Interviewer: The starting design is a 74-residue minibinder: SPRQSEENLQEFLSLMRPFLTEEQFEEFQAMVREAHDNKDLTMSERIQLIFNFARKNGLEPELVALTRLFIRAS

Its target is a TetR-like C-terminal domain-containing protein from Micromonospora: TAWRDYARRHPGRYPAAQRVPDPADPEHVAAGRRALDTVYAILRGYGLTGDAAVDAARLFRSAVHGFITLEAAGGFGLPRGIDRSFDQLVAALDTAYRDWRS

This is the structural model for those sequences.
Amino acid sequence: TAWRDYARRHPGRYPAAQRVPDPADPEHVAAGRRALDTVYAILRGYGLTGDAAVDAARLFRSAVHGFITLEAAGGFGLPRGIDRSFDQLVAALDTAYRDWRS
Amino acid sequence: SPRQSEENLQEFLSLMRPFLTEEQFEEFQAMVREAHDNKDLTMSERIQLIFNFARKNGLEPELVALTRLFIRAS
Repeated sequence: TAWRDYARRHPGRYPAAQRVPDPADPEHVAAGRRALDTVYAILRGYGLTGDAAVDAARLFRSAVHGFITLEAAGGFGLPRGIDRSFDQLVAALDTAYRDWRS
Repeated sequence: SPRQSEENLQEFLSLMRPFLTEEQFEEFQAMVREAHDNKDLTMSERIQLIFNFARKNGLEPELVALTRLFIRAS
């Protein structure tokens, strides 16, 4: 039980914005909320708030989760640097967020 | 300014805190502080240290993306 309590408080990493929280663990739920708040704080730096921030956060989560999932499943077999493709994904997000409110 | 730079550093650390365990955060904070204070590092080299930390701890995609967006938003 002690190691389960430790694992619950230290799940190895906190990609909580990308995971469904365990509702039986209040600290896991709270950690997930804090991670999502980080995403919103960064989007606010682009001037994105309210409904726009919700959509922008969904874009961030979908794009990054999709990339992670496809990479982990071996979906990027072509001889192209995967780090370079991820850089372009982030650059695309930056461009989208800068142009979102114009 | 040195004051604005320190404020940005503290904001960055606070924003990344939720993605890290207590032990990871202590290590991250020390590494980020050392990189920030090292006048011989380029911005690219400082960012690379963050990417290497994320890779070692299995946090690379999310931490990397948020770091870059934070820098661009600032």

How does the binder sit?

Designer: Its fourth helix lays P61, A65, L66 and L69 across a hydrophobic surface that includes target I42, F60, I68, F86 and V90. Binder R68 and R72 form salt bridges with target D87 and D94, while the first helix rests against target R34, A35 and T38. All structures and binding effects here are model predictions, so experiments might show otherwise.

Interviewer: The first step combines F19W and E62R. Binder F19 touches target A35 and T38, while E62 grazes target P15, Q18 and V64. How would affinity compare?

Designer: It is predicted to be far lower than for the starting design, our reference until something beats it. The variant has no reliable placement, and neither substitution can be blamed separately.

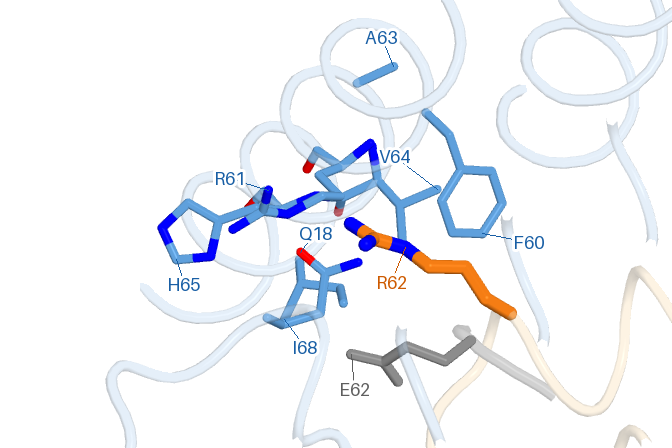
E62R overlaid on the reference pose near target Q18 and V64, with the old side chain gray, the new one orange and target residues blue. Throughout, dashed lines are the polar contacts of just the one model drawn; the text goes by what most predictions agree on, which may be fewer bonds.

Interviewer: Does E62I, replacing that same lightly engaged glutamate, outperform the reference?

Designer: No, it is predicted to underperform badly. Isoleucine looks suited to target V64, but no dependable pose emerges to explain the loss.

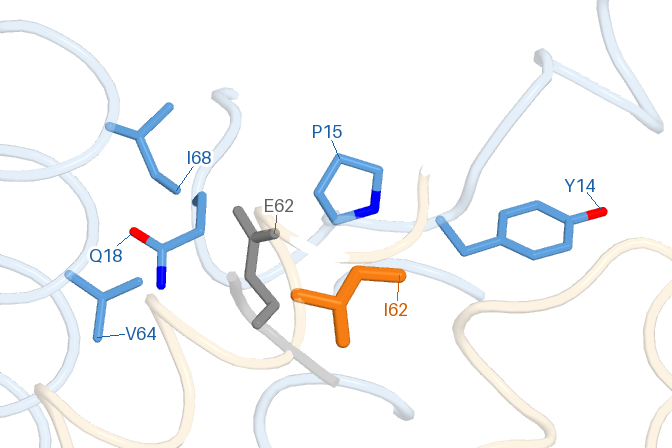
E62I overlaid on the reference pose near target P15, Q18 and V64.

Interviewer: Binder P61 rests against target I68 and F86. Would ordering P61D give me a better binder?

Designer: No, a much worse one is expected, with uncertain placement. Putting a charge against those hydrophobic residues is probably costly.

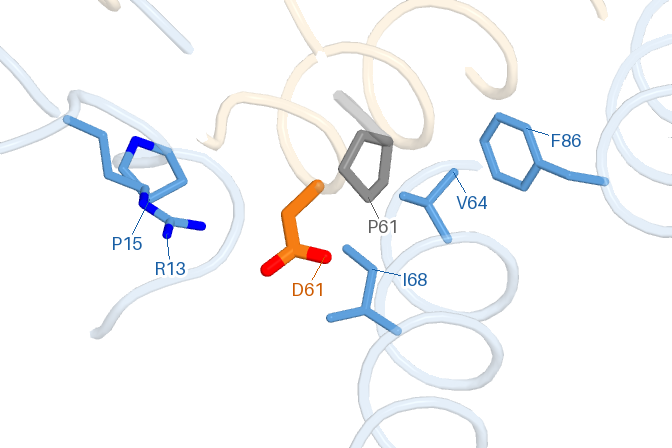
P61D overlaid on the reference pose near target I68 and F86.

Interviewer: Binder L69 sits among target Y46, F60, V90 and D94. Would binding suffer with L69I?

Designer: Yes, predicted binding suffers heavily, and the pose is unresolved. Isoleucine branches closer to the backbone, which may fit this pocket poorly.

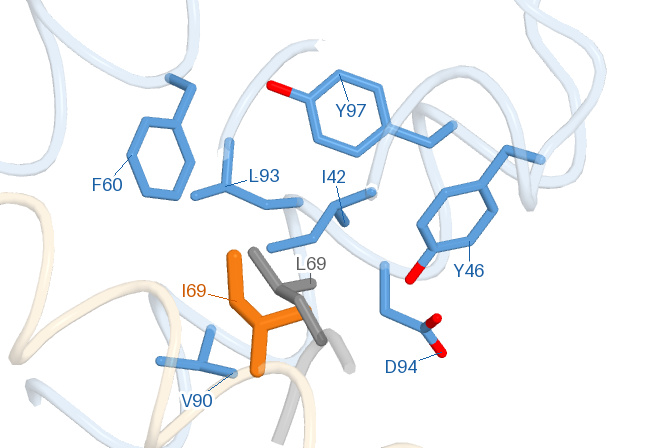
L69I beside target Y46, F60 and V90.

Interviewer: How does G58A with E62Y compare? Binder G58 is a loop residue without steady target contact, and E62 skims target V64.

Designer: The pair falls far short in predicted affinity. Without a trustworthy pose, I cannot distinguish a loop effect from that of tyrosine's bulk.

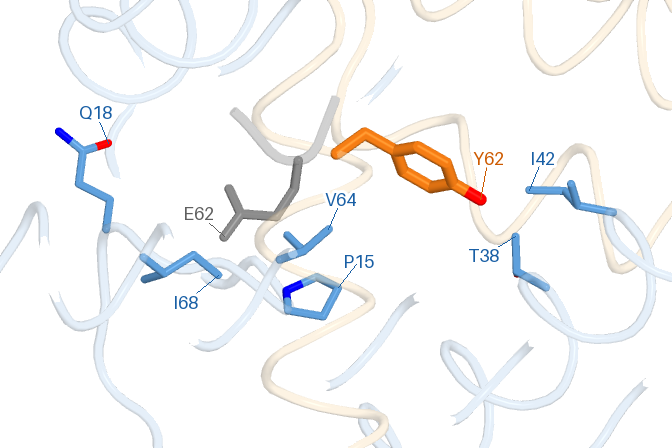
E62Y beside target P15, Q18 and V64.

Interviewer: Imagine only F19V, removing the ring that meets target A35 and T38. What happens to affinity?

Designer: Computed affinity is much lower, with no clear docking position. Valine may be too short to maintain those contacts.

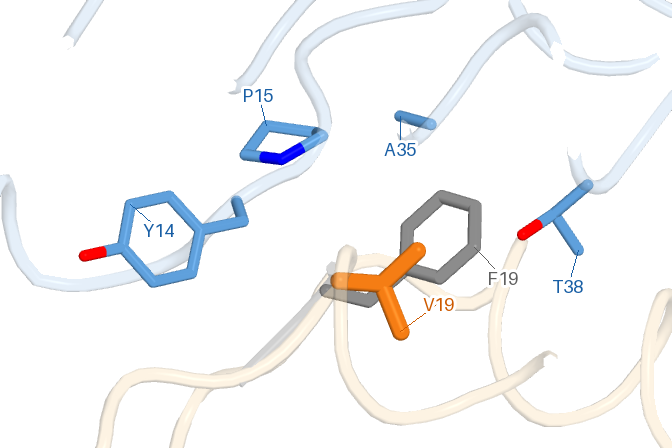
F19V overlaid on the reference pose near target A35 and T38.

Interviewer: Does E62F, at the glutamate brushing target P15, Q18 and V64, outperform the reference?

Designer: No, it underperforms severely in the prediction. No reliable pose appears, and glutamate's sparse contacts do not explain this sensitivity.

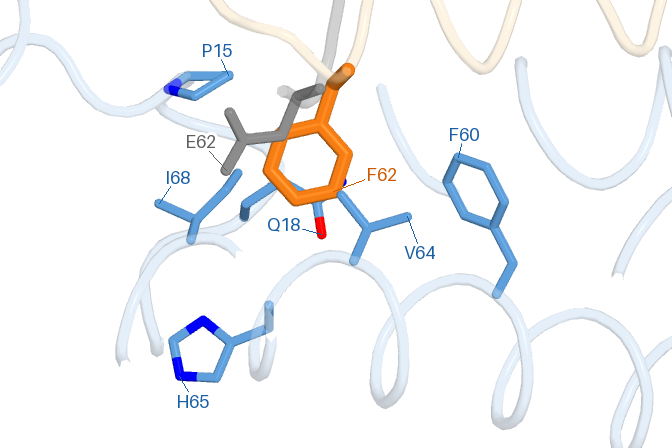
E62F beside target Q18, F60 and V64.

Interviewer: Binder L15 touches target T38 and shares a backbone hydrogen bond with it. Would L15M give me a better binder?

Designer: No, the model predicts a far worse one and cannot place it securely. Flexible methionine may support that contact less well.

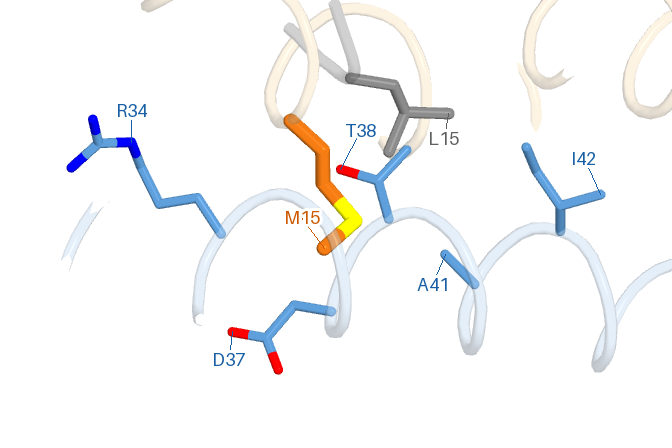
L15M beside target D37, T38 and A41.

Interviewer: The binder's own V64 has no consistent target contact. Would binding suffer with V64I?

Designer: Yes, it is expected to suffer greatly. The pose becomes uncertain, and the contacts offer no explanation.

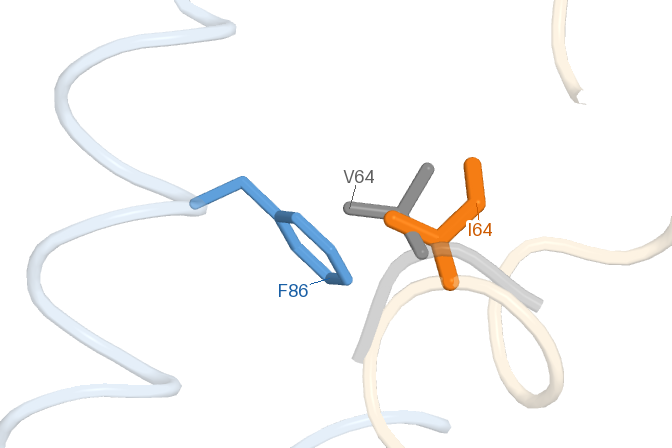
V64I near target F86.

Interviewer: How does L69M compare, replacing the leucine among target Y46, F60 and V90?

Designer: It falls far short in modelled binding, without a convincing pose. Since isoleucine also fails, leucine's shape seems to matter beyond its hydrophobicity.

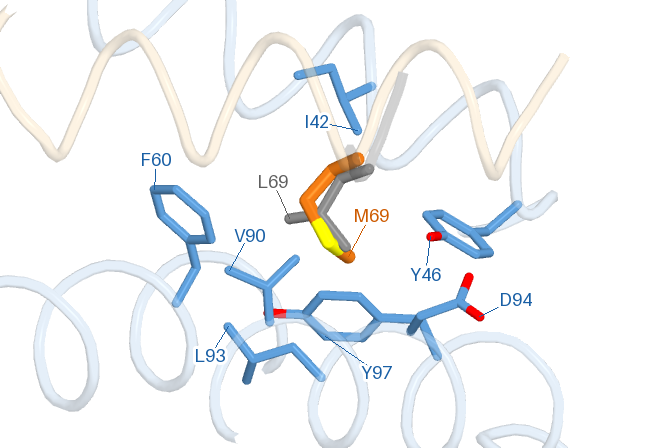
L69M beside target Y46, F60 and V90.

Interviewer: Imagine F51K, in the binder's third helix, where phenylalanine makes no lasting target contact. How would affinity compare?

Designer: Predicted affinity is far higher, and this becomes the reference. K51 forms a salt bridge with target D87, plausibly adding an anchor beside the main helix. Binder E60 also gains contact with target I68, while binder R72 loses its backbone hydrogen bond with target R98.

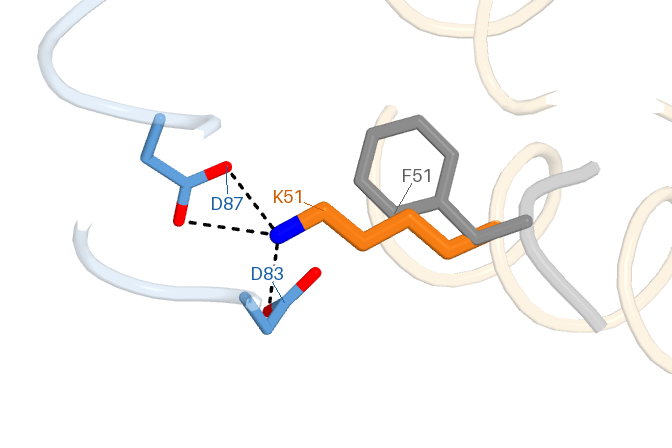
F51K beside target D83 and D87.

Interviewer: Binder L66 touches target I42 and F60. Binder R68 meets target V90 and holds D87 through a salt bridge and a hydrogen bond to its backbone. Does L66I with R68K outperform the new reference?

Designer: No, it is predicted to underperform by a wide margin. I66 trades target F60 for T38, and K68 keeps the salt bridge but loses the hydrogen bond. Either loss could matter, as could binder E62 losing touch with target F60.

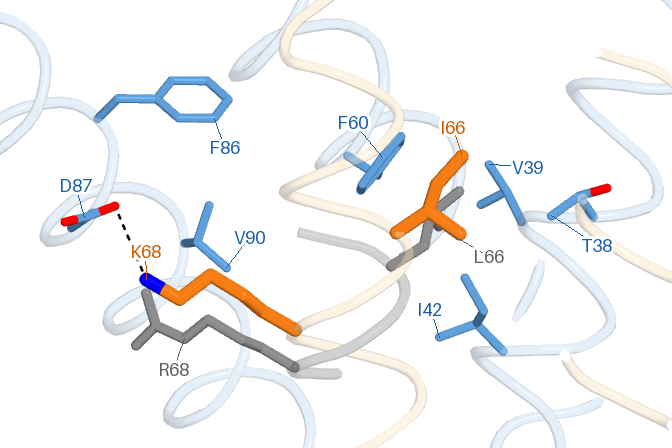
L66I and R68K beside target I42, F60 and D87.

Interviewer: Would ordering P61L, replacing the proline against target I68 and F86, give me a better binder?

Designer: No, a worse one is predicted. Leucine keeps both contacts and adds target F67, so contacts alone do not explain it. Proline's rigidity may suit the start of this helix.

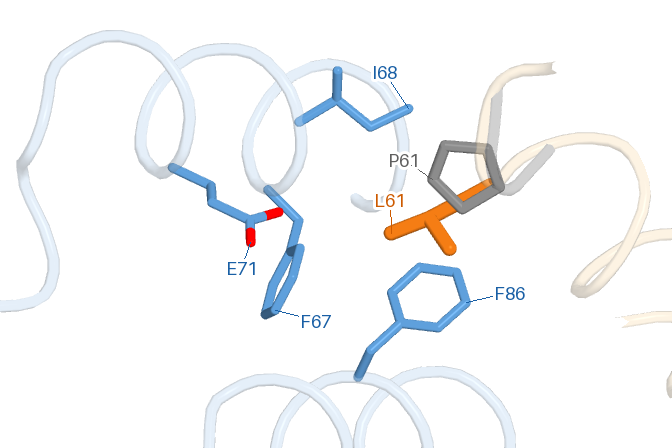
P61L near target F67, I68 and F86, with the old binder overlaid on the new pose.

Interviewer: With K51 now present, would binding suffer from P61D at that same site?

Designer: Yes, modelled binding suffers. Aspartate keeps target F86 but loses I68, and lies near target E71 and D83, which probably repel it. Binder L69 also loses contact with target Y97.

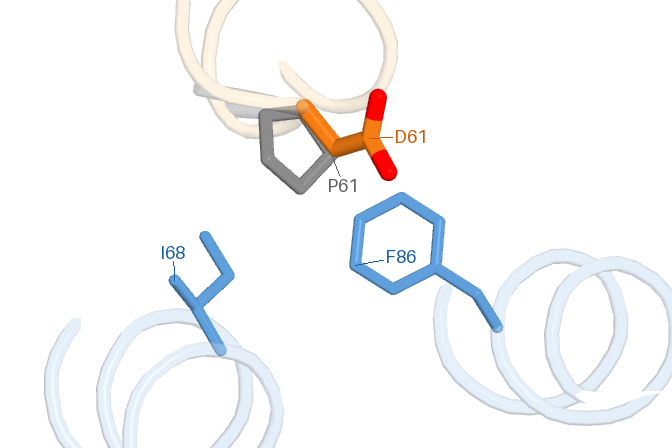
P61D beside target I68 and F86.

Interviewer: In the reference, binder E62 touches target F60 and V64, and binder L66 touches target I42 and F60. How does E62I with L66M compare?

Designer: It outperforms the reference in predicted affinity, so both substitutions carry forward. Keeping the old contacts, I62 adds target Y14, and M66 adds target A35, T38 and V39.

The first helix's contacts also shift. Binder E11 forms a salt bridge with target R44, and F12 meets target T38 and I42. Binder L15 loses its hydrogen bond and its contact with target A41, while F19 leaves target T38.

Broader hydrophobic coverage may explain the gain, but neither substitution earns separate credit. E62I alone fares badly in the starting design, so its effect may depend on K51 or M66.

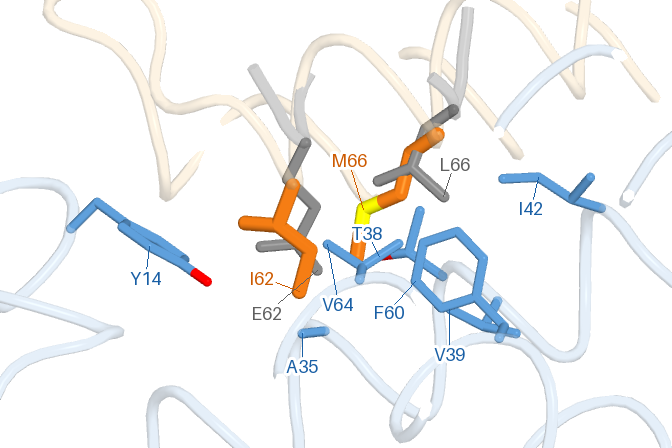
E62I and L66M beside target Y14, V39, F60 and V64.

Interviewer: Imagine F19W alone, where phenylalanine now touches target R34 and A35. How would affinity compare?

Designer: Computed affinity is roughly unchanged, so F19 stays. Tryptophan meets the same residues, while binder M66 loses target V39. The larger ring seems tolerated here without adding anything.

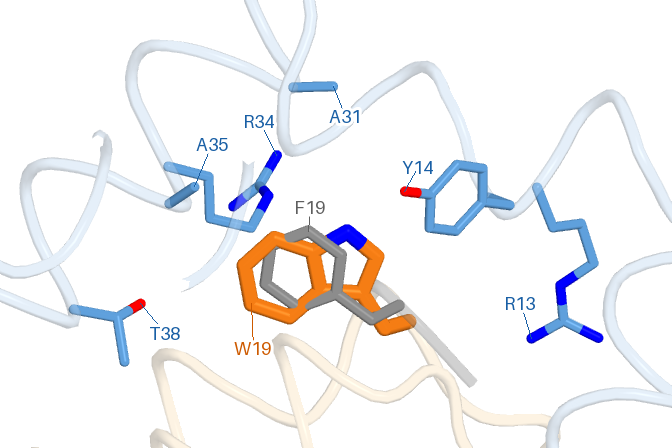
F19W beside target R34 and A35.

Interviewer: Binder P18 leans on target R34. Does P18E outperform the reference?

Designer: No, they are predicted to perform alike, and P18 stays. Glutamate touches target R34 without forming a salt bridge, perhaps why the charge brings no benefit. Binder E60 and I62 gain contacts with target P15 and Q18, respectively, to little apparent effect.

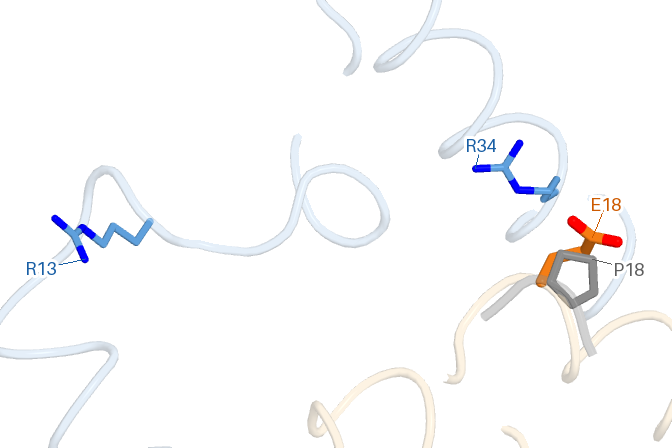
P18E beside target R13 and R34.

Interviewer: Binder L69 nestles among target Y46, F60, V90, L93 and D94, while binder F70 just brushes target I42. Would L69R with F70L give me a better binder?

Designer: No, a far worse one is expected, with no dependable pose. Burying arginine in that mostly hydrophobic pocket is the likelier cause, though this step does not isolate it.

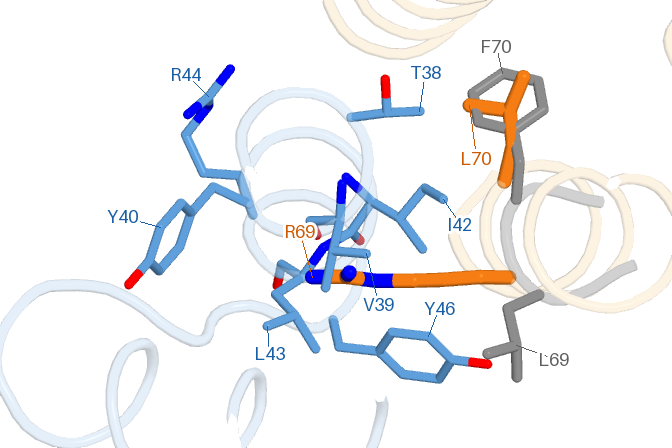
L69R and F70L overlaid on the reference pose near target I42 and Y46.

Interviewer: Which design is best overall?

Designer: The one carrying F51K, E62I and L66M, which has a confidently modelled interface and is predicted to bind far better than the start: SPRQSEENLQEFLSLMRPFLTEEQFEEFQAMVREAHDNKDLTMSERIQLIKNFARKNGLEPILVAMTRLFIRAS

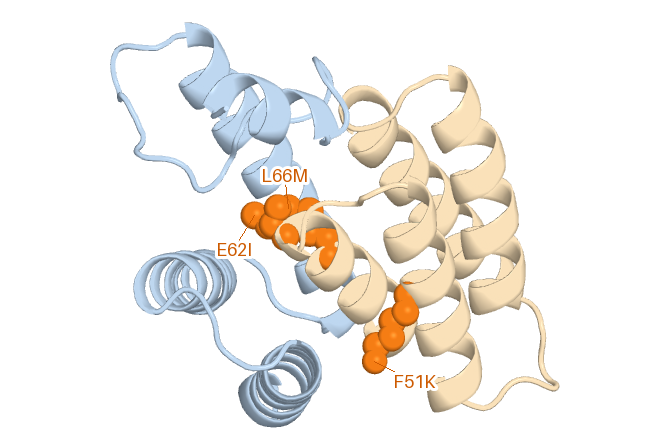
The final complex, with the target pale blue, the binder pale orange and the substituted side chains as orange spheres.

Interviewer: What does this target want from a binder?

Designer: The predictions favor a hydrophobic helix face over target F60 and its neighbors. On the binder, that means proline at 61, leucine at 69, and isoleucine at 62 together with methionine at 66. The first helix adds F12, L15 and an aromatic ring at 19 along the target stretch from R34 to I42.

Around that core, they favor complementary charges: binder K51 and R68 against target D87, binder R72 against target D94, and binder E11 against target R44.

They argue against aspartate or leucine at binder position 61, valine at 19, and L66I combined with R68K. Even conservative substitutions at binder positions 15, 64 and 69 are predicted to be costly, at least in the starting design, as is replacing its E62 alone with isoleucine or phenylalanine.